Mutating a minibinder against a JAB domain-containing protein

The binder covers a patch of a JAB domain-containing protein from Bacillales. At its center is a target loop bearing two aromatic side chains, bordered by hydrophobic strand residues, several acidic groups and a basic stretch of helix. All structures and changes in binding described here come from computation, with none taken from experiment.

Target sequence: MIPIVRVTLKPENYIMQNENYIFGCEEAAPIFIEEISECAREVISMICLNAQNEILNYSVISLGKVDKVSVDYNVLLTTALLSCAKFIIIGHNHPSNNLKPSQVDIDTTKNIGKLCKIVDVELLDSLIVTPEKKWLSIRSYIKNKGDKFNV

Starting binder, 92 residues: SRLYLDDLPEEERAARLRPFFRGMAERAGDARRFLERARPLSRYLENDPEEAARVIEREADDADFRAVFRILRGFPTEAARVLSEEYDRTFG

The binder's N-terminal loop lies along the target's Phe23 to Cys25, with binder Tyr4 reaching target Leu124, Asp125 and Arg139. Its first and fourth helices flank the target's Tyr21 and Phe23. Each mutant is made from, and compared with, the best design so far, called the incumbent.

Mutant 1. Pro19Asp, in the binder's first helix, is expected to give a stronger binder. Proline only grazes the target's Gln52, whereas the new residue hydrogen bonds to it through its backbone. Binder Phe20 shifts from target Tyr21 to Gln52, and binder Ala67 and Arg70 settle against target Phe23, although Arg70 loses its salt bridge to target Glu19. Removing the rigid proline may let the helix seat better. This mutant becomes the incumbent.

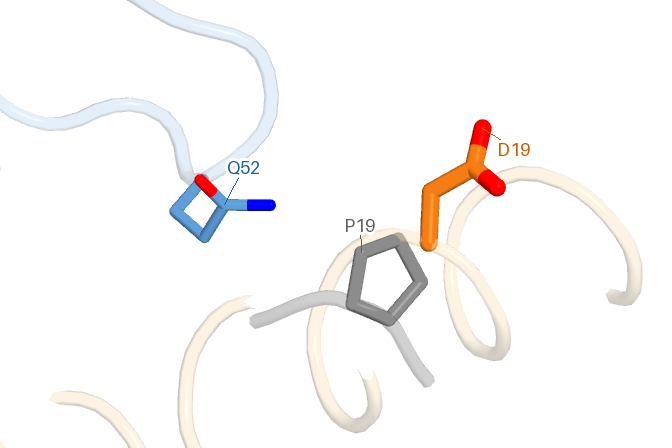
Pro19Asp beside target Gln52, with the old side chain in gray, the new one in orange and target residues in blue. The close-ups each come from a single predicted structure, whose polar contacts are dashed; only those that persist from model to model count as bonds in the text.

Mutant 2. Arg70Glu, in the fourth helix, is inferior by the score. Arginine lies against the target's Phe23 and forms a salt bridge with its Glu27, while glutamate keeps no lasting contact. Binder Asp7 also loses its bridge to target Lys143, and binder Arg66 its hydrogen bond to target Asn18. A negative charge is probably unwelcome beside this acidic edge, and Arg70 stays.

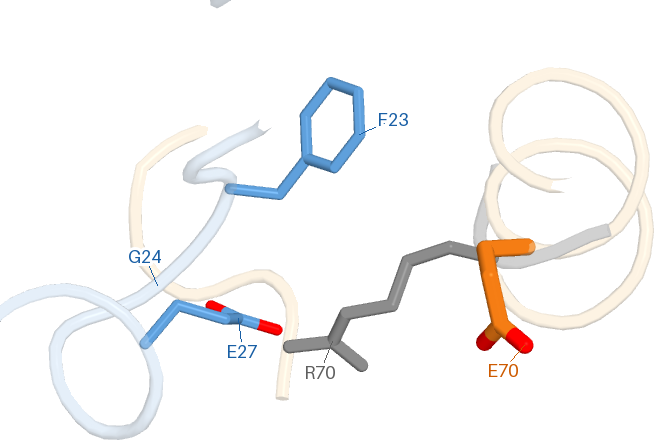
Arg70Glu with target Phe23, Gly24 and Glu27.

Mutant 3. With Arg27Leu, in the first helix, predicted binding is essentially unchanged. Arginine hydrogen bonds to the target's Tyr21 and pairs with its Glu54; leucine merely brushes target Gln52 and Glu54. Those polar contacts seem dispensable, perhaps because water competes for them. The incumbent stands.

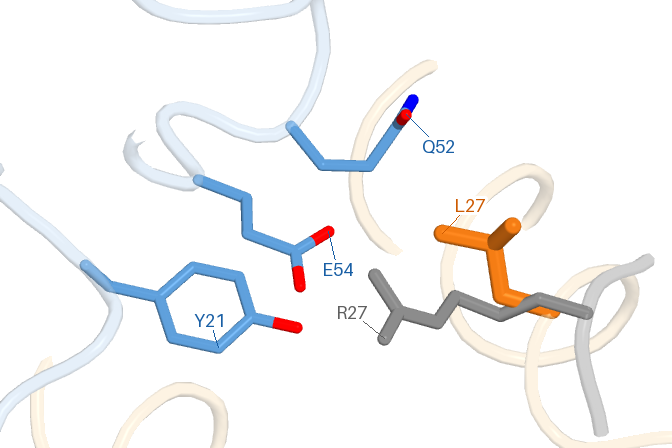
Arg27Leu with target Tyr21, Gln52 and Glu54.

Mutant 4. Arg66Lys and Ala67Leu, neighbors in the fourth helix, together yield what is expected to be a weaker binder. Lysine keeps the charge but loses arginine's hydrogen bond to the backbone of target Asn18. Alanine touches both Tyr21 and Phe23 of the target, leucine only Phe23. Binder Phe20 moves back from target Gln52 to Tyr21, and binder Asp19 and Asp64 lose hydrogen bonds. The bulkier leucine may displace the helices, but either mutation could be responsible, and both are dropped.

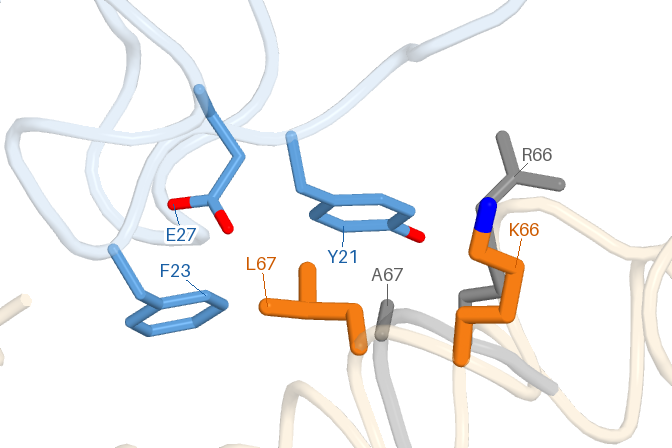
Arg66Lys and Ala67Leu with target Tyr21, Phe23 and Glu27, the old binder laid onto the new pose.

Mutant 5. Arg66His is far inferior by the score. No reliable bound arrangement emerges, so histidine's contacts cannot be read. It is shorter than arginine and mostly neutral, and may be unable to replace the hydrogen bond to the backbone of target Asn18. Arg66 is retained.

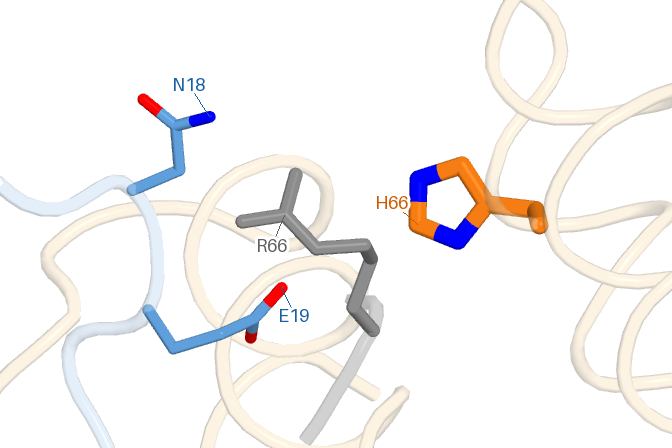
Arg66His near target Asn18 and Glu19, the mutant laid onto the incumbent's pose.

Mutant 6. Arg70Asn scores about level with the incumbent. Asparagine gives up the packing on target Phe23 and the bridge to target Glu27, while the binder's N-terminal loop rearranges, with Leu3 gaining a backbone hydrogen bond to target Phe23 and Tyr4 losing two others. Since a neutral residue is tolerated here, glutamate's penalty more likely comes from its charge than from the missing bridge. The incumbent is unchanged.

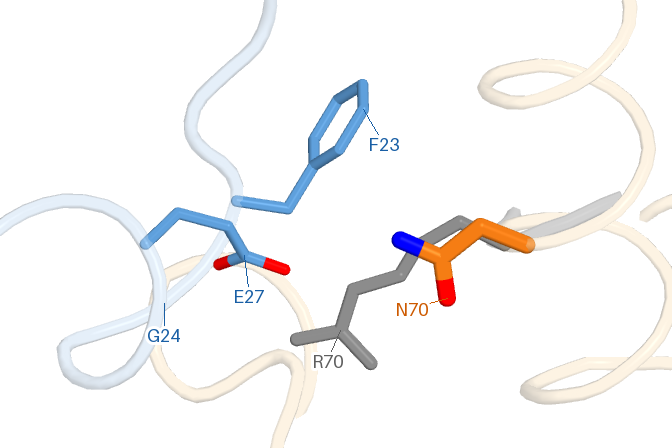
Arg70Asn with target Phe23, Gly24 and Glu27.

Mutant 7. Combining Tyr4Met and Asp7Lys in the N-terminal loop is expected to make a much weaker binder, and the complex cannot be modelled with confidence. Tyr4 packs from the target's Phe23 across to Ile89, Leu124 and Arg139, and hydrogen bonds to its Cys25 backbone and Asp125; methionine offers neither ring nor hydroxyl. Asp7 pairs with target Arg139 and Lys143, which would tend to repel lysine. Either change could explain the result, and neither is kept.

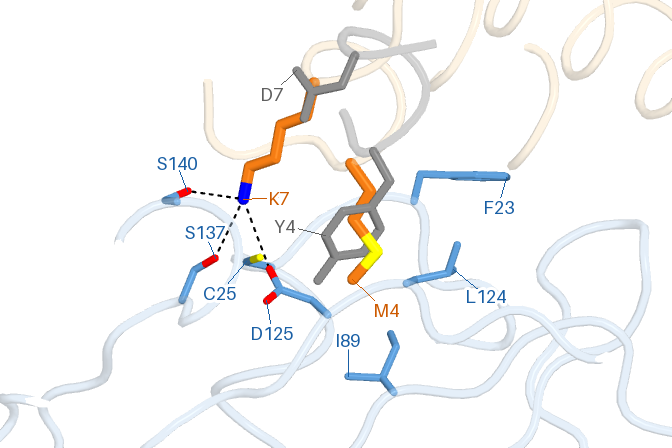
Tyr4Met and Asp7Lys with target residues including Phe23, Cys25, Ile89, Leu124 and Asp125.

Mutant 8. Leu3Tyr, in the same loop, is superior by the score. Both side chains rest on the target's Phe23, and an aromatic ring may suit that partner better. Binder Arg70 also regains its bridge to target Glu19 and adds a hydrogen bond to the backbone of target Tyr21. The gain comes despite binder Arg27 losing its bond to Tyr21 and binder Asp64 nearing the like-charged target Glu54. Tyr3 is carried forward.

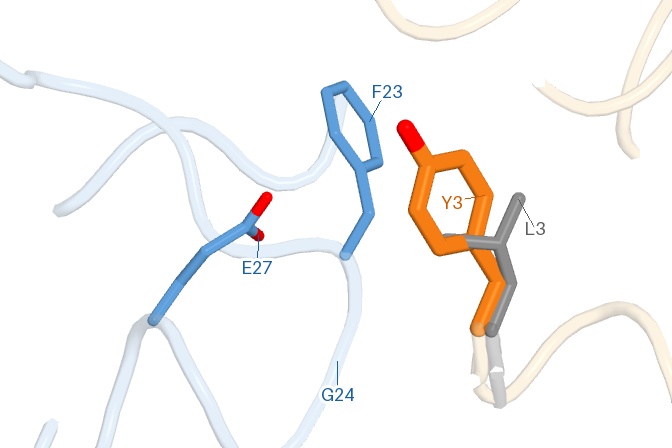
Leu3Tyr with target Phe23, Gly24 and Glu27.

Mutant 9. Arg2Gly, Gly23Ala and Leu35Arg together leave the design far inferior by the score. Binder position 2 only skims the target in either form, and position 35, in the second helix, makes no stable contact. Ala23, in the first helix, now presses on target Gln52, while binder Asp19 loses its bond to that residue and binder Arg70 leaves target Phe23. Crowding, a looser terminus or a disturbed fold could each contribute. All three are discarded.

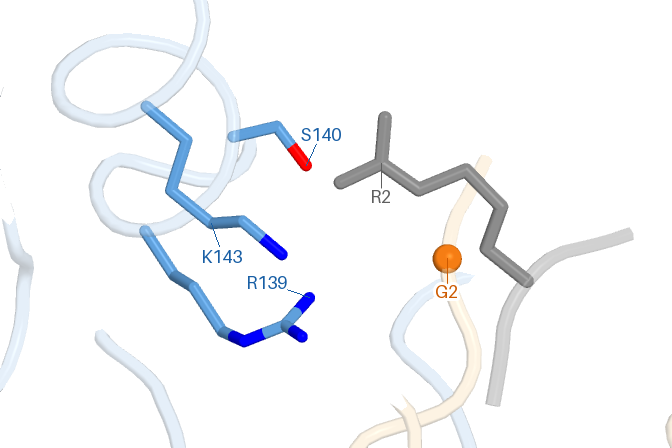
Arg2Gly with target Arg139, Ser140 and Lys143.

Mutant 10. A much weaker binder is expected from Tyr4His with Asp19Glu, for which no dependable pose is found. Histidine is probably too short to reproduce tyrosine's packing and its hydrogen bond to target Asp125. Asp19 bonds to target Gln52 through its backbone, which glutamate could in principle also do. Suspicion therefore falls on position 4, though the pair does not isolate it. The incumbent remains.

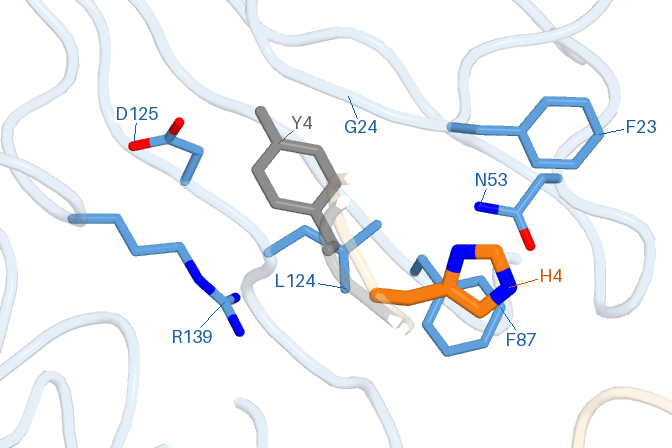
Tyr4His with target residues including Phe23, Leu124, Asp125 and Arg139, the mutant laid onto the incumbent's pose.

Mutant 11. Gly23Leu is expected to be a weaker binder. Glycine scarcely meets the target's Gln52; leucine packs against it, and binder Asp19 loses its backbone hydrogen bond there, as in the mutant containing Ala23. New contacts from binder Arg27 to target Tyr21 and from binder Arg70 to target Glu27 do not compensate. A side chain here seems to obstruct the helix's approach, so glycine stays.

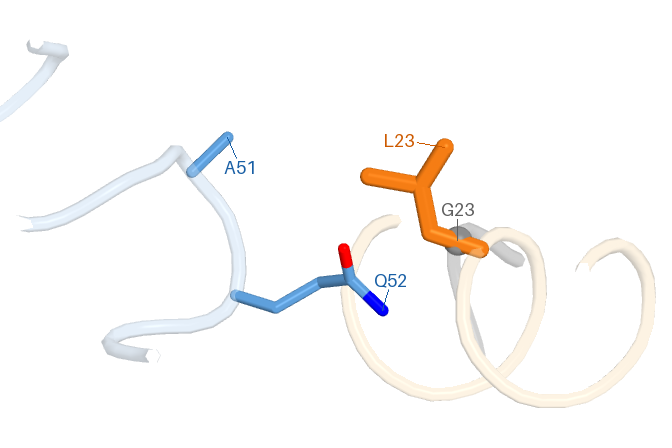
Gly23Leu with target Ala51 and Gln52.

Mutant 12. Pro40Ala in the second helix and Thr90Leu in the fifth make a design that is superior by the score. Neither position has a persistent target contact before or after, and binder Ala63 actually loses its packing on target Asn20. The contacts do not explain the gain, although both new residues favor helices and might steady the fold. Both join the incumbent.

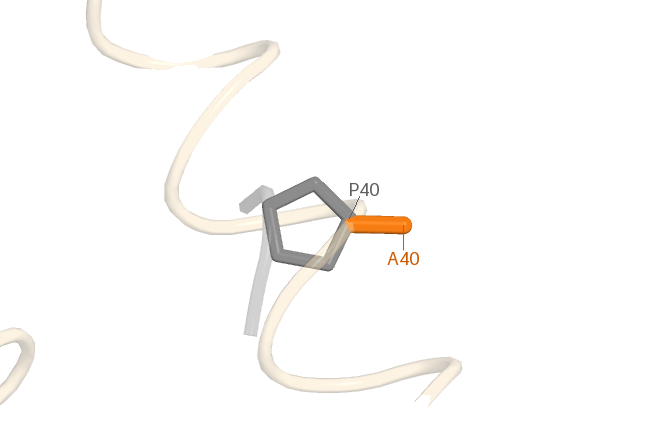
Pro40Ala, with no target residue close enough to be drawn.

Mutant 13. Tyr3Leu, Ala40Pro and Ala63Glu are together expected to give a much weaker binder. The first two undo earlier mutations, with Leu3 still on target Phe23 and Pro40 still off the interface. In the fourth helix, Glu63 packs and hydrogen bonds with target Asn20, which alanine hardly reaches, but brings its charge near target Glu54. Binder Arg70 loses its links to target Glu19 and Tyr21. The reversions and the repulsion cannot be separated, and the set is rejected.

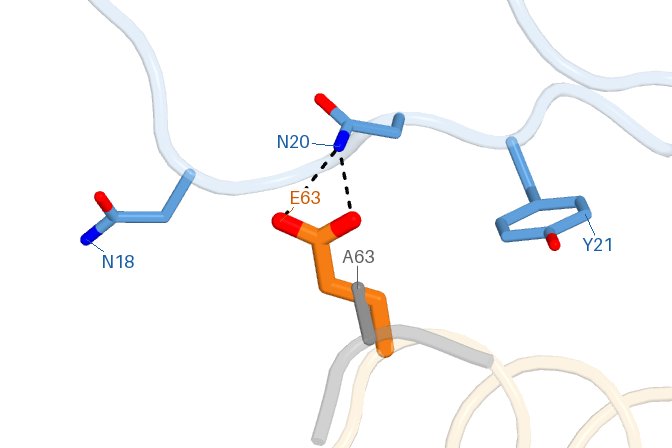
Ala63Glu with target Asn18, Asn20 and Tyr21.

Mutant 14. Leu35Phe, Ala63Pro and Phe75Tyr are jointly expected to give a stronger binder. Position 35 and the loop position 75 hold no steady contact with the target in either form. Proline at 63 packs on target Asn20, improving on alanine's glancing touch without adding charge. That is the only evident interface change, but effects within the binder may matter as well. All three are adopted.

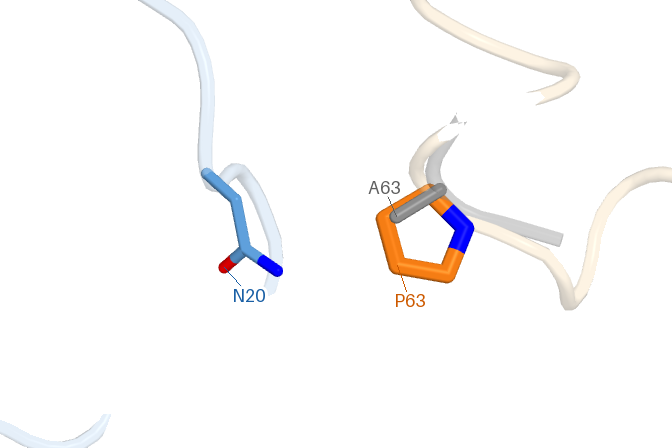
Ala63Pro beside target Asn20.

Mutant 15. By the score, Ala67Tyr is far inferior. Alanine fits against the target's Tyr21 and Phe23; tyrosine keeps both, spreads onto target Glu19 and Asn20, and hydrogen bonds to each. Yet binder Pro63 comes off Asn20, and binder Arg70 loses Phe23 and the Tyr21 backbone. The large ring apparently makes its contacts at its neighbors' expense. Ala67 is kept.

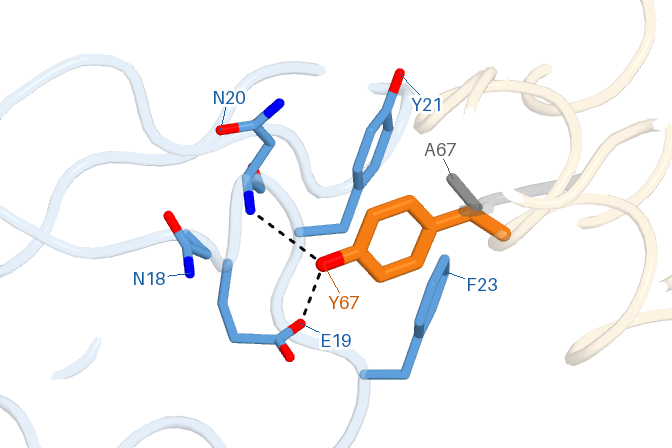
Ala67Tyr with target Asn18, Glu19, Asn20, Tyr21 and Phe23.

Mutant 16. Arg27Asn with Ala67Ser is expected to be a much weaker binder. Asn27 exchanges the bridge to target Glu54 for a hydrogen bond to target Tyr21, and Ser67 touches Tyr21 but no longer target Phe23. The N-terminus gains contacts, but binder Tyr3 leaves Phe23, and binder Arg16 and Asp19 lose their bonds to target Glu122 and Gln52. Given the earlier tolerance of Leu27, a polar serine among aromatic rings is a plausible cause, though untested alone. Neither mutation is retained.

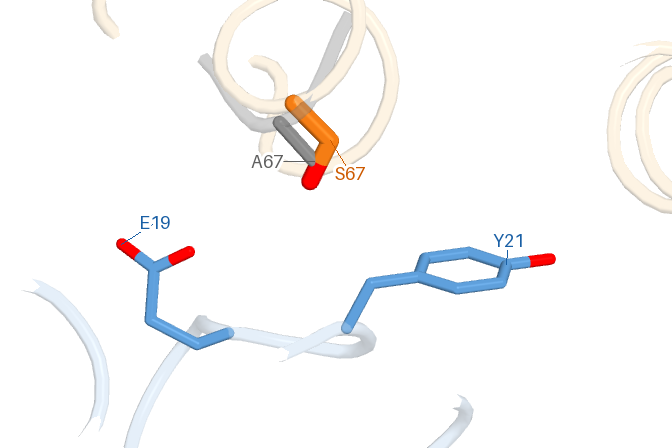
Ala67Ser with target Glu19 and Tyr21, the old binder laid onto the new pose.

Mutant 17. Arg16Glu, Arg66Leu and Arg70His produce a design far inferior by the score, with no trustworthy pose. In the incumbent, Arg16 of the first helix lies on target Phe87 and pairs with target Glu122, Arg66 and Arg70 both bridge to target Glu19, and Arg70 also reaches target Glu27. Removing these positive charges and adding a negative one probably spoils the match to an acidic surface, though their shares are unknown. The incumbent holds.

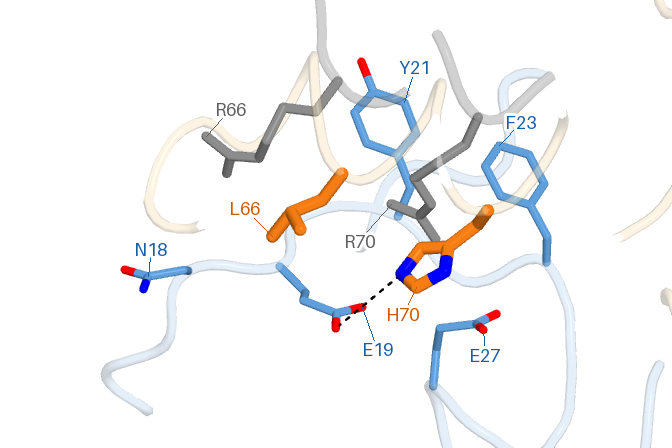
Arg66Leu and Arg70His with target Asn18, Glu19, Tyr21, Phe23 and Glu27.

The best design overall is mutant 14, carrying Leu3Tyr, Pro19Asp, Leu35Phe, Pro40Ala, Ala63Pro, Phe75Tyr and Thr90Leu. It is expected to be a much stronger binder than the starting design, and its interface is modelled with confidence.

Final sequence: SRYYLDDLPEEERAARLRDFFRGMAERAGDARRFFERARALSRYLENDPEEAARVIEREADDPDFRAVFRILRGYPTEAARVLSEEYDRLFG

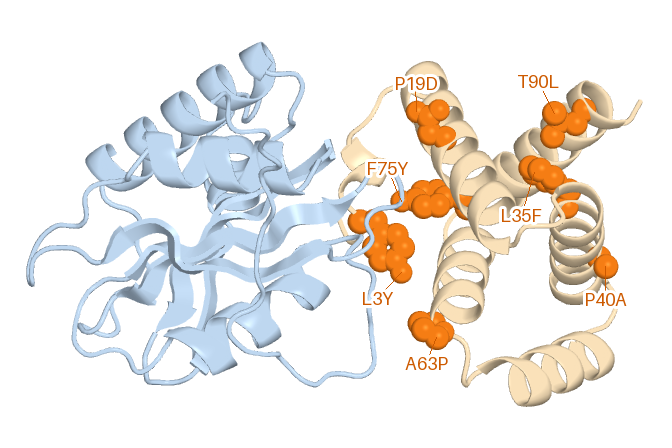
The final complex, with the target in pale blue, the binder in pale orange and side chains that differ from the start as orange spheres.

Against this target, the predictions favor a binder that surrounds its Phe23 and Tyr21 with closely fitted side chains: tyrosine at binder position 3, a small nonpolar alanine at 67, and the unvaried Phe20, Met24 and Ile71. Binder Tyr4 appears to be the anchor, combining broad packing with a hydrogen bond to target Asp125, although it is only ever replaced alongside another residue. Near target Gln52, aspartate is preferred to proline at binder position 19, and glycine to leucine at 23. Proline at 63 suits target Asn20 as part of a favorable set.

The predictions also favor matched charges, with binder Asp7 facing target Arg139 and Lys143, Arg16 facing target Glu122, and Arg66 reaching target Asn18 and Glu19. Binder positions 27 and 70 can each accept a neutral replacement. What to avoid is negative charge at 70, histidine at 66, and bulk at 23 or 67, where added contacts come with weaker predicted binding.